# Changing a nanobody against cyanophage Pam3 gp18

The target is the cyanophage baseplate Pam3 plug gp18 domain-containing protein.

Target sequence: MSYYEIPLTTTPFDQKTFKLTLDGERNINILLKLRYYDLYELWVADVCDNSTGEELITGMPLVPGIDLLGQYAYLNIGSAQIVAVGPTAQEQPDNETLGSAWVLLWGDGS

Starting nanobody, numbered sequentially along the chain: EVQLVESGGGLVQAGGSLRLSCAASGFTFSDYDMYWYRQAPGKQRVVVASISTGGDTEYSNSVKGRFTISRDNAKNTVYLQMNSLKPEDTAVYYCARWAYEGGMRVLHWGQGTQVTVSS

Here is the predicted structure of the unmutated complex.
Amino acid sequence: MSYYEIPLTTTPFDQKTFKLTLDGERNINILLKLRYYDLYELWVADVCDNSTGEELITGMPLVPGIDLLGQYAYLNIGSAQIVAVGPTAQEQPDNETLGSAWVLLWGDGS
Amino acid sequence: EVQLVESGGGLVQAGGSLRLSCAASGFTFSDYDMYWYRQAPGKQRVVVASISTGGDTEYSNSVKGRFTISRDNAKNTVYLQMNSLKPEDTAVYYCARWAYEGGMRVLHWGQGTQVTVSS
């Protein structure tokens, strides 16, 4: 099973576009709008269709331990997870570690 | 096609030992760092151990001193020796590889092997 890292930075209010081919045949074109809430120490993303501009998911928390897209299977945009690259004492990405020690993975599913 | 196949999981009493194996194919095994992740019920999938191409190892604090990762490049196999097992070690264990493909970092992992530690 393959999961692709979506390269992210800790730039506030950053936007990231990417394209992936799911199941070897189906292309997706995604725009992520990222923000970090200092009070909650939490990264959040809006997920948009970059081809149409349609906002598909609003306010998706970037937390580990779940398939971030699990409840959004009807969108057919794959599966996504937050994982640590190596051993860490942190429980989730913070404003210094998203895109480095903690990465967003996107793929077909586990 | 990259394939990682874990084996050696099972049911064991606390204090016991297990040795997990991961058979790798579809890539030049010796060129890649290898990882063991685990996922307990209701928890995130976390790194428990890693071994570099040069044989350097790294462990999470929860398993240091009890688990040993090793590799046999001639057999394209990575191992996890688990000693002094605790109920908290109950999880599905995944063998994994990080690589770059077309400028993107990619994580591959297998189907996992269940380890259950009874008290």
């Amino acid at each position: 099973m393959s999961y692709y890292e979506i390269p992210l930075t800790t730039t506030p209010f950053d936007q990231k576009t990417f394209k992936l081919t799911l199941d070897g045949e189906r292309n997706i074109n995604i725009l992520l709008k990222l923000r970090y809430y200092d009070l909650y120490e939490l990264w959040v993303a809006d997920v948009c269709d970059n081809s149409t501009g349609e906002e598909l998911i609003t306010g998706m928390p970037l937390v580990p331990g779940i398939d971030l897209l699990g409840q959004y299977a009807y969108l057919n945009i794959g599966s996504a997870q937050i994982v640590a690259v190596g051993p860490t004492a942190q429980e989730q990405p913070d404003n210094e570690t998203l895109g480095s020690a903690w990465v967003l993975l996107w793929g077909d599913g586990s | 096609e990259v394939q990682l196949v874990e084996s050696g999981g099972g049911l064991v009493q606390a204090g016991g030992s297990l040795r997990l194996s991961c058979a790798a194919s579809g890539f030049t095994f010796s060129d890649y760092d290898m990882y063991w992740y685990r996922q307990a019920p209701g928890k995130q999938r976390v790194v428990v151990a890693s071994i570099s191409t040069g044989g350097d190892t790294e462990y999470s604090n929860s398993v240091k001193g009890r688990f040993t990762i090793s590799r046999d490049n001639a057999k394209n196999t990575v191992y996890l020796q688990m000693n002094s097992l605790k109920p908290e070690d109950t999880a599905v264990y995944y063998c994994a590889r990080w690589a770059y493909e077309g400028g993107m970092r990619v994580l591959h992992w297998g189907q996992g092997t269940q380890v259950t530690v009874s008290s």

All structures and binding outcomes here are computed predictions, and none has been measured.

## W98Y/L107V

Both changes fall in CDR3, the nanobody's third binding loop. Trp98 rests against target Val85, Val103 and Leu105, while Leu107 touches target Leu105 and shares a backbone hydrogen bond with target Tyr3.

The mutant ranks far worse than the start and has no reliable predicted placement. Both new side chains are smaller and may fit this hydrophobic patch poorly, though their effects cannot be separated.

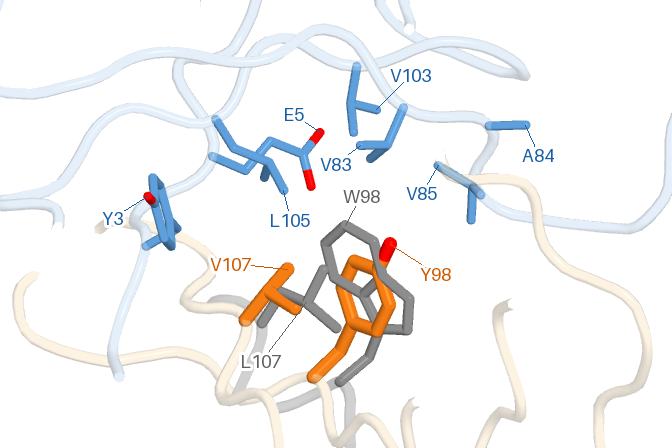
W98Y/L107V near target Tyr3, Val85, Val103 and Leu105, with old side chains gray, new ones orange and target residues blue. Here and below, any dashes link polar atoms that lie close in one sampled model; the discussion ignores those that don't recur across predictions.

## R105Y/V106L

In CDR3, Arg105 meets target Glu5 through packing, a salt bridge and a backbone hydrogen bond. Its neighbor Val106 leans on target Tyr4.

This pair is predicted to be damaging, and the binding geometry becomes uncertain. Tyrosine replaces a flexible, charged side chain with a neutral ring, which may be a poorer partner for the glutamate.

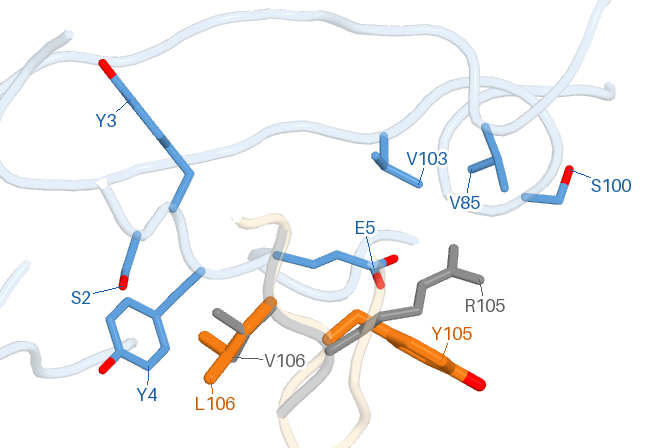
R105Y/V106L laid onto the earlier design's pose, beside target Tyr4 and Glu5.

## E58D/R105W

Glu58, in CDR2, touches target Pro87 and is shortened by one carbon. Arg105, the partner of target Glu5, becomes tryptophan.

The result ranks far worse, with no dependable complex to inspect. A bulky ring may again sit badly beside target Glu5, although the shorter aspartate could contribute.

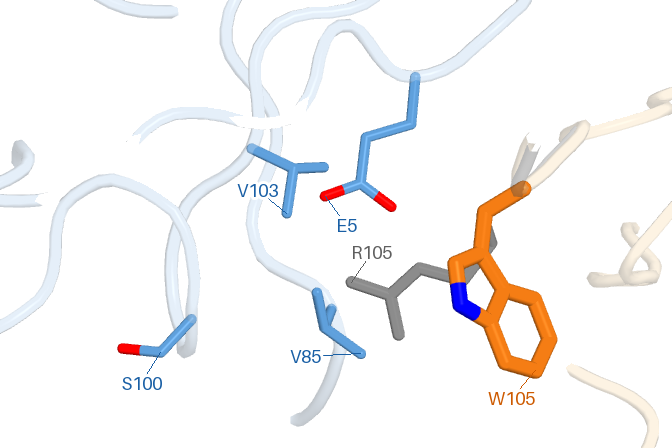
R105W with target Glu5, Val85 and Val103.

## E58L/H108N

Here Glu58, against target Pro87, becomes leucine. CDR3's His108, which touches and hydrogen-bonds to target Ser2, becomes asparagine.

The changes are predicted to be tolerated, but without a gain the start remains the best design so far. Asn108 keeps the hydrogen bond, while Leu58 makes no lasting contact, suggesting that Glu58's packing contributes little.

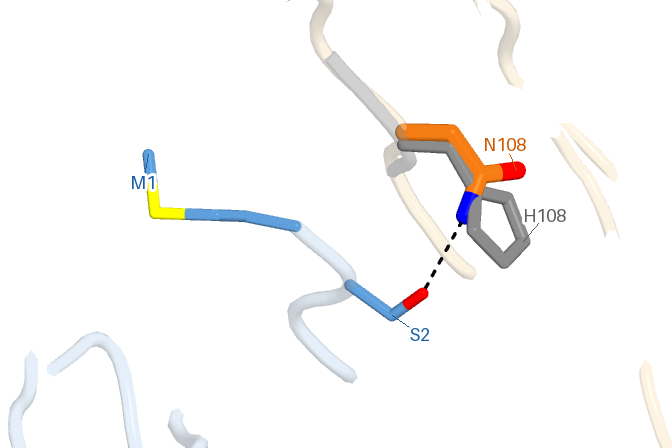
H108N beside target Met1 and Ser2.

## Y35R/L107D

Tyr35, in CDR1, only grazes target Val85. Leu107 pairs its backbone with target Tyr3 and lies against target Leu105.

This mutant ranks far worse and cannot be placed with confidence. A likely cause is the cost of stripping water from a charged aspartate on a hydrophobic surface, though Arg35 may share the blame.

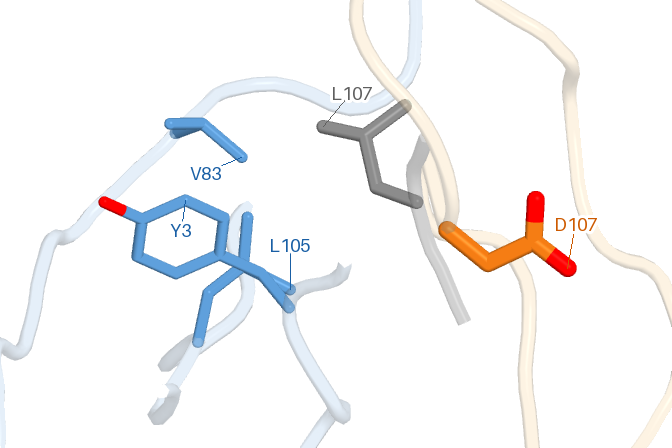
L107D laid onto the earlier design's pose, near target Tyr3, Val83 and Leu105.

## Y100W/G102N

Tyr100 and Gly102 belong to CDR3, but neither contacts the target consistently.

The ranking is essentially unchanged, and the pair is not kept. The larger Trp100 and Asn102 find no steady partner either, so this stretch of the loop probably has room to vary.

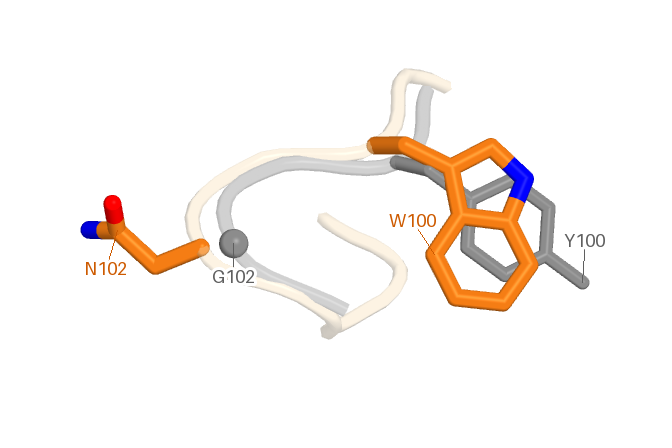
Y100W/G102N, with no target residue close enough to draw.

## M104L/V106L

Met104 and Val106, both in CDR3, rest on target Tyr4, and both become leucine.

The mutant ranks about level with the start, which stays in place. Leu106 still touches target Tyr4, Leu104 meets target Pro7 instead, and His108 loses its hydrogen bond to target Ser2. This surface seems to accept different hydrophobic shapes. Tolerance of Leu106 also points to Tyr105 as the likelier problem in R105Y/V106L.

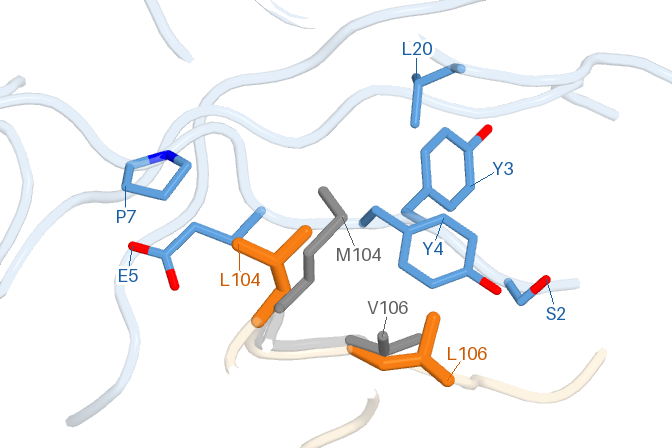
M104L/V106L around target Tyr4, Pro7 and Leu20.

## W98Y/R105H

Trp98, on the patch formed by target Val85, Val103 and Leu105, becomes tyrosine. Arg105, salt-bridged to target Glu5, becomes histidine.

The combination is predicted to be severely damaging, leaving no trustworthy contacts to read. Histidine is shorter than arginine and mostly uncharged at neutral pH, so it may be a poor substitute. Tyr98 is also suspect, but has not been tested alone.

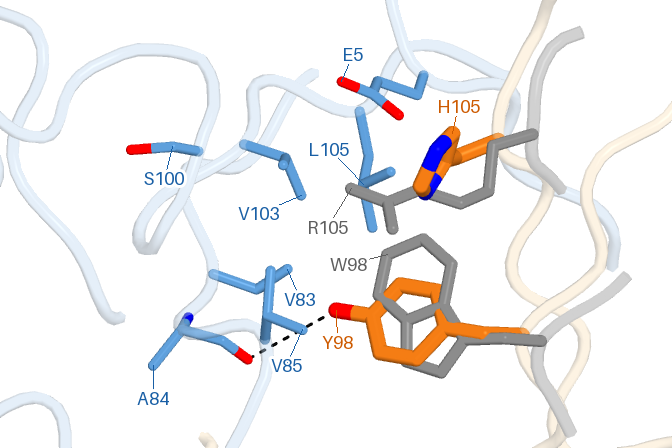
W98Y/R105H near target Glu5, Val85, Val103 and Leu105.

## V106M/H108M

Methionine replaces both Val106, which touches target Tyr4, and His108, which hydrogen-bonds to target Ser2.

This mutant ranks better and becomes the best design so far, so both changes carry forward. Met106 reaches target Ser2 as well as Tyr4, Met108 only brushes target Met1 and Ser2, and framework Trp109 gains contact with target Gln81. The longer, flexible side chain at 106 may cover the target's first strand more fully, but neither change can claim the credit alone.

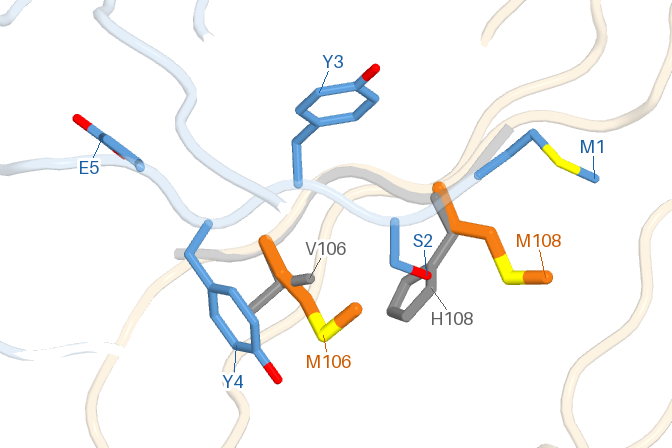
V106M/H108M along target Met1, Ser2 and Tyr4.

## Y59W/R105K

Tyr59, in CDR2, skims target Pro87. In the best design so far, Arg105 packs against target Glu5 and bonds to its backbone, without the earlier salt bridge.

The pair ranks worse. Trp59 remains peripheral, while Lys105 keeps arginine's contacts and even adds a salt bridge to target Glu5. The contacts do not explain the decline.

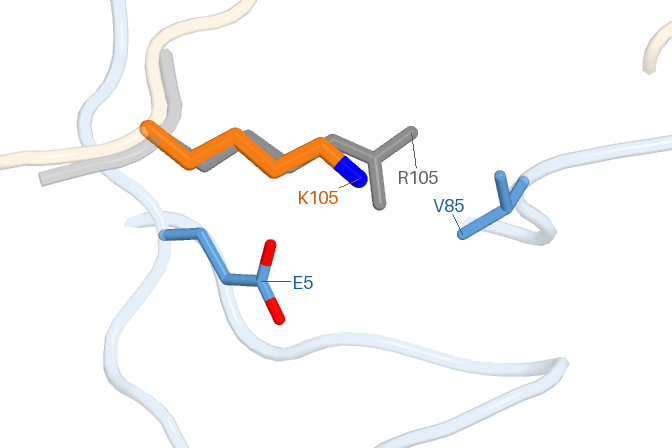
R105K beside target Glu5 and Val85.

## R105F/L107V

Arg105 and Leu107 make backbone hydrogen bonds with target Glu5 and Tyr3 respectively, and Leu107 also touches target Leu105.

The mutant ranks far worse, and no convincing placement emerges. Phenylalanine and valine can both form those backbone bonds in principle, so the trouble probably lies in side-chain fit: a nonpolar ring beside an acid, a shorter reach toward the hydrophobic patch, or both.

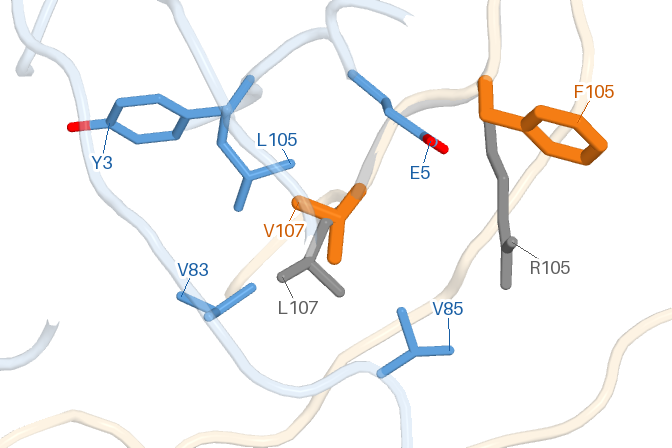
R105F/L107V with target Tyr3, Glu5 and Leu105.

## Y59L/R105I

Tyr59, in marginal contact with target Pro87, becomes leucine. Arg105, lying along target Glu5, becomes isoleucine.

These changes are predicted to be highly damaging, and the nanobody's position is unresolved. Isoleucine generally suits strands, but its short, branched, nonpolar side chain may be mismatched with the glutamate. An effect of Leu59 cannot be excluded.

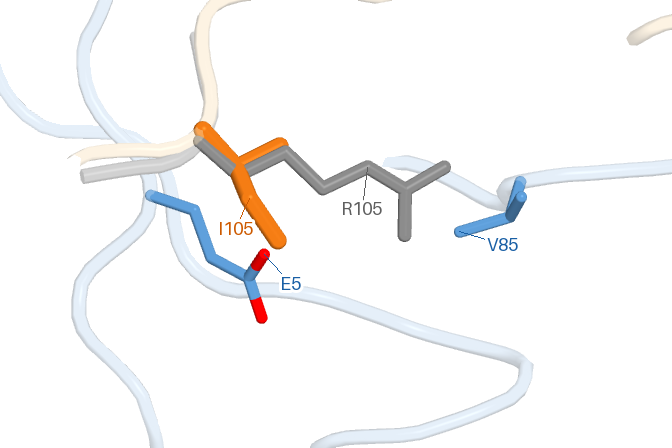
R105I near target Glu5 and Val85.

## E101L/R105K

Glu101, in CDR3, hydrogen-bonds to target Tyr4 in the best design so far. It becomes leucine, while Arg105, beside target Glu5, becomes lysine.

The design ranks worse. Leu101 has no persistent contact, and Lys105 again forms a salt bridge with target Glu5. The lost hydrogen bond may matter, but both lysine mutants decline, hinting that arginine offers something beyond its charge.

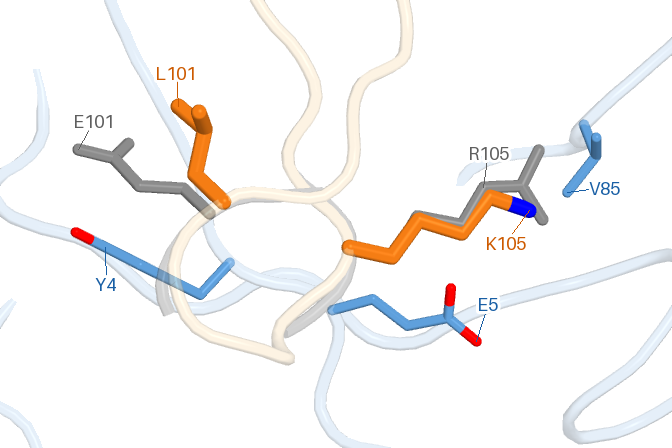
E101L/R105K with target Tyr4 and Glu5.

## M104N/L107P

Met104 now lies against target Tyr4 and Leu20. Leu107 supplies a backbone bond to target Tyr3 and packing against target Leu105.

The mutant is predicted to be damaging. Pro107 keeps the packing but loses the bond, consistent with proline having no backbone NH to donate. The nanobody shifts: Asn104 meets target Pro7, Trp109 loses its backbone bond to target Met1, and framework Gln44 loses its bond to target Glu91. New hydrogen bonds, including one from framework Tyr37 to target Val85, apparently do not make up for the disrupted strand pairing.

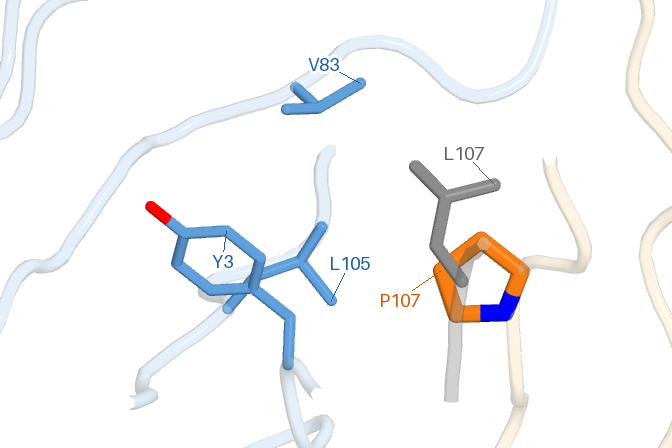
L107P near target Tyr3, Val83 and Leu105.

## W98R/G102D

Trp98, currently against target Val103 and Leu105, becomes arginine. Gly102, which has no regular target partner, becomes aspartate.

The pair ranks far better and joins V106M/H108M in the best design so far. Arg98 forms a salt bridge with target Glu5 and lies against target Val85, while Asp102 makes no steady contact. In the framework, Val47 gains packing with target Val85, and Trp109 with target Tyr3 and Val83, although CDR3's Met106 leaves target Ser2.

Arginine plausibly suits this boundary between nonpolar and acidic surface, since its hydrocarbon stem can pack while its tip pairs with a charge. That makes it the likelier contributor, though it is not tested alone.

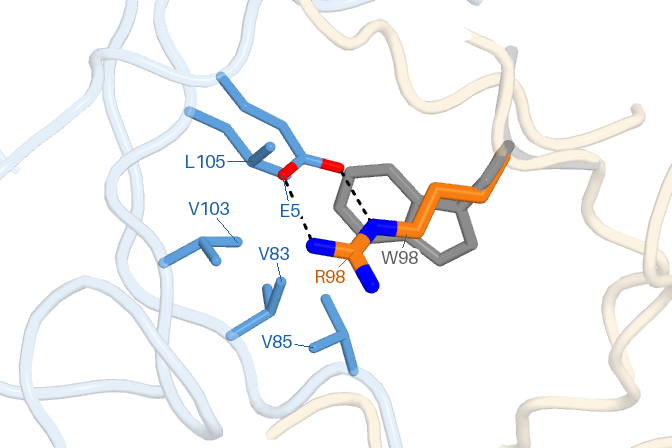
W98R among target Glu5, Val85, Val103 and Leu105.

## Y35W/E58W

Tryptophan replaces both Tyr35, at the fringe of target Val85, and Glu58, which touches target Pro87.

This mutant ranks far worse. Trp35 hydrogen-bonds to the backbone of target Val85, and Trp58 covers target Gly86 and Pro87. However, Gln44 trades target Pro64 and Glu91 for Gly65 and Ile66, and Val47 exchanges target Val85 for Ala84. The large rings may win local contacts by displacing the framework from a better fit.

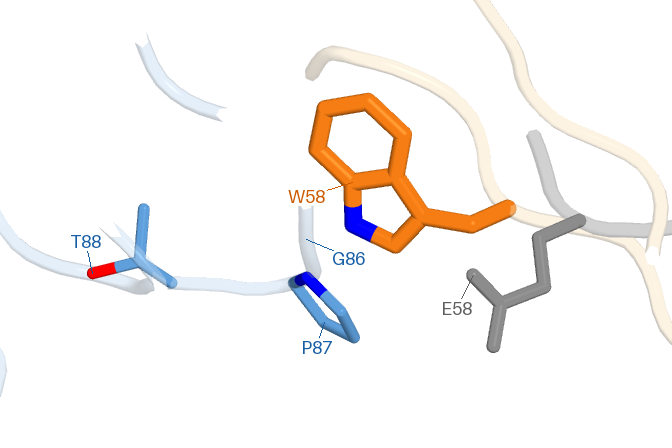
E58W beside target Gly86, Pro87 and Thr88.

## R98W/M108H

Both positions return to their starting residues. Arg98 bridges to target Glu5 and touches target Val85, while Met108 lightly contacts target Met1 and Ser2.

The reversal is predicted to be strongly damaging. Trp98 spreads over target Val83, Val85, Val103 and Leu105, His108 touches target Ser2, and Arg105 regains its salt bridge. Meanwhile, Val47 loses target Val85 and Trp109 loses target Leu105. Met106 and Asp102 are still present, so they do not sustain the gain by themselves. This supports a role for Arg98, although position 108 changes too.

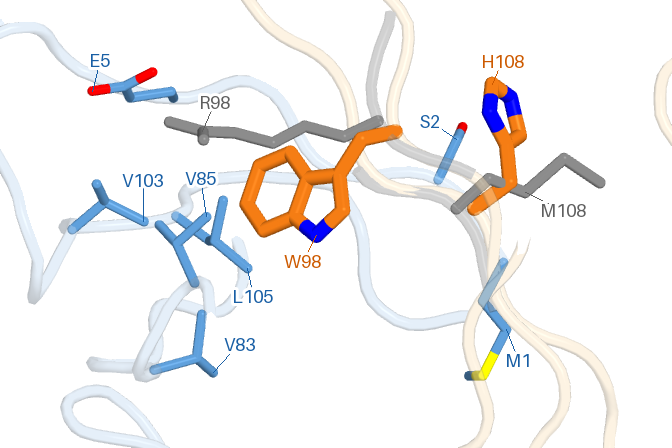
R98W/M108H with target Ser2, Glu5, Val85 and Leu105.

## The final design and what the target favors

The best design overall carries W98R/G102D/V106M/H108M. It ranks far better than the start, and its predicted interface is moderately confident.

Final sequence: EVQLVESGGGLVQAGGSLRLSCAASGFTFSDYDMYWYRQAPGKQRVVVASISTGGDTEYSNSVKGRFTISRDNAKNTVYLQMNSLKPEDTAVYYCARRAYEDGMRMLMWGQGTQVTVSS

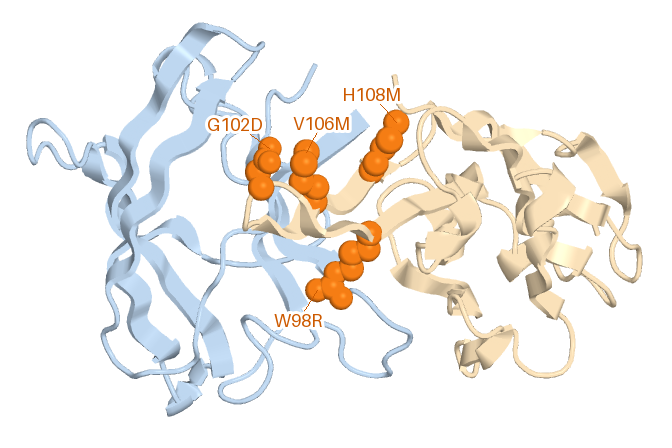
The final complex, with the target pale blue, the nanobody pale orange and the W98R/G102D/V106M/H108M side chains as orange spheres.

The predictions favor a binder that pairs with the target's first strand, through backbone bonds from Arg105, Leu107 and Trp109 to target Glu5, Tyr3 and Met1. They support keeping arginine at 105 and leucine at 107: every mutant replacing either ranks lower, though always with a second change present. Flexible hydrophobic side chains at 104 and 106 suit target Tyr4, and Trp109's broad ring covers target Tyr3, Gln81, Val83 and Leu105.

At 98, the favored residue is arginine, which reaches both target Glu5 and Val85. The framework completes the modelled interface, with Tyr37 and Gln44 hydrogen-bonding to the backbones of target Ala84 and Glu91, and the small, nonpolar Val47 against target Val85 to Pro87. Binder positions 100, 102 and 108 appear more permissive.

The predictions argue against rings, isoleucine or even lysine at 105, against valine, aspartate or proline at 107, against tyrosine at 98, and against tryptophans at 35 and 58 together. They favor added contacts that leave the strand pairing and the framework's fit intact.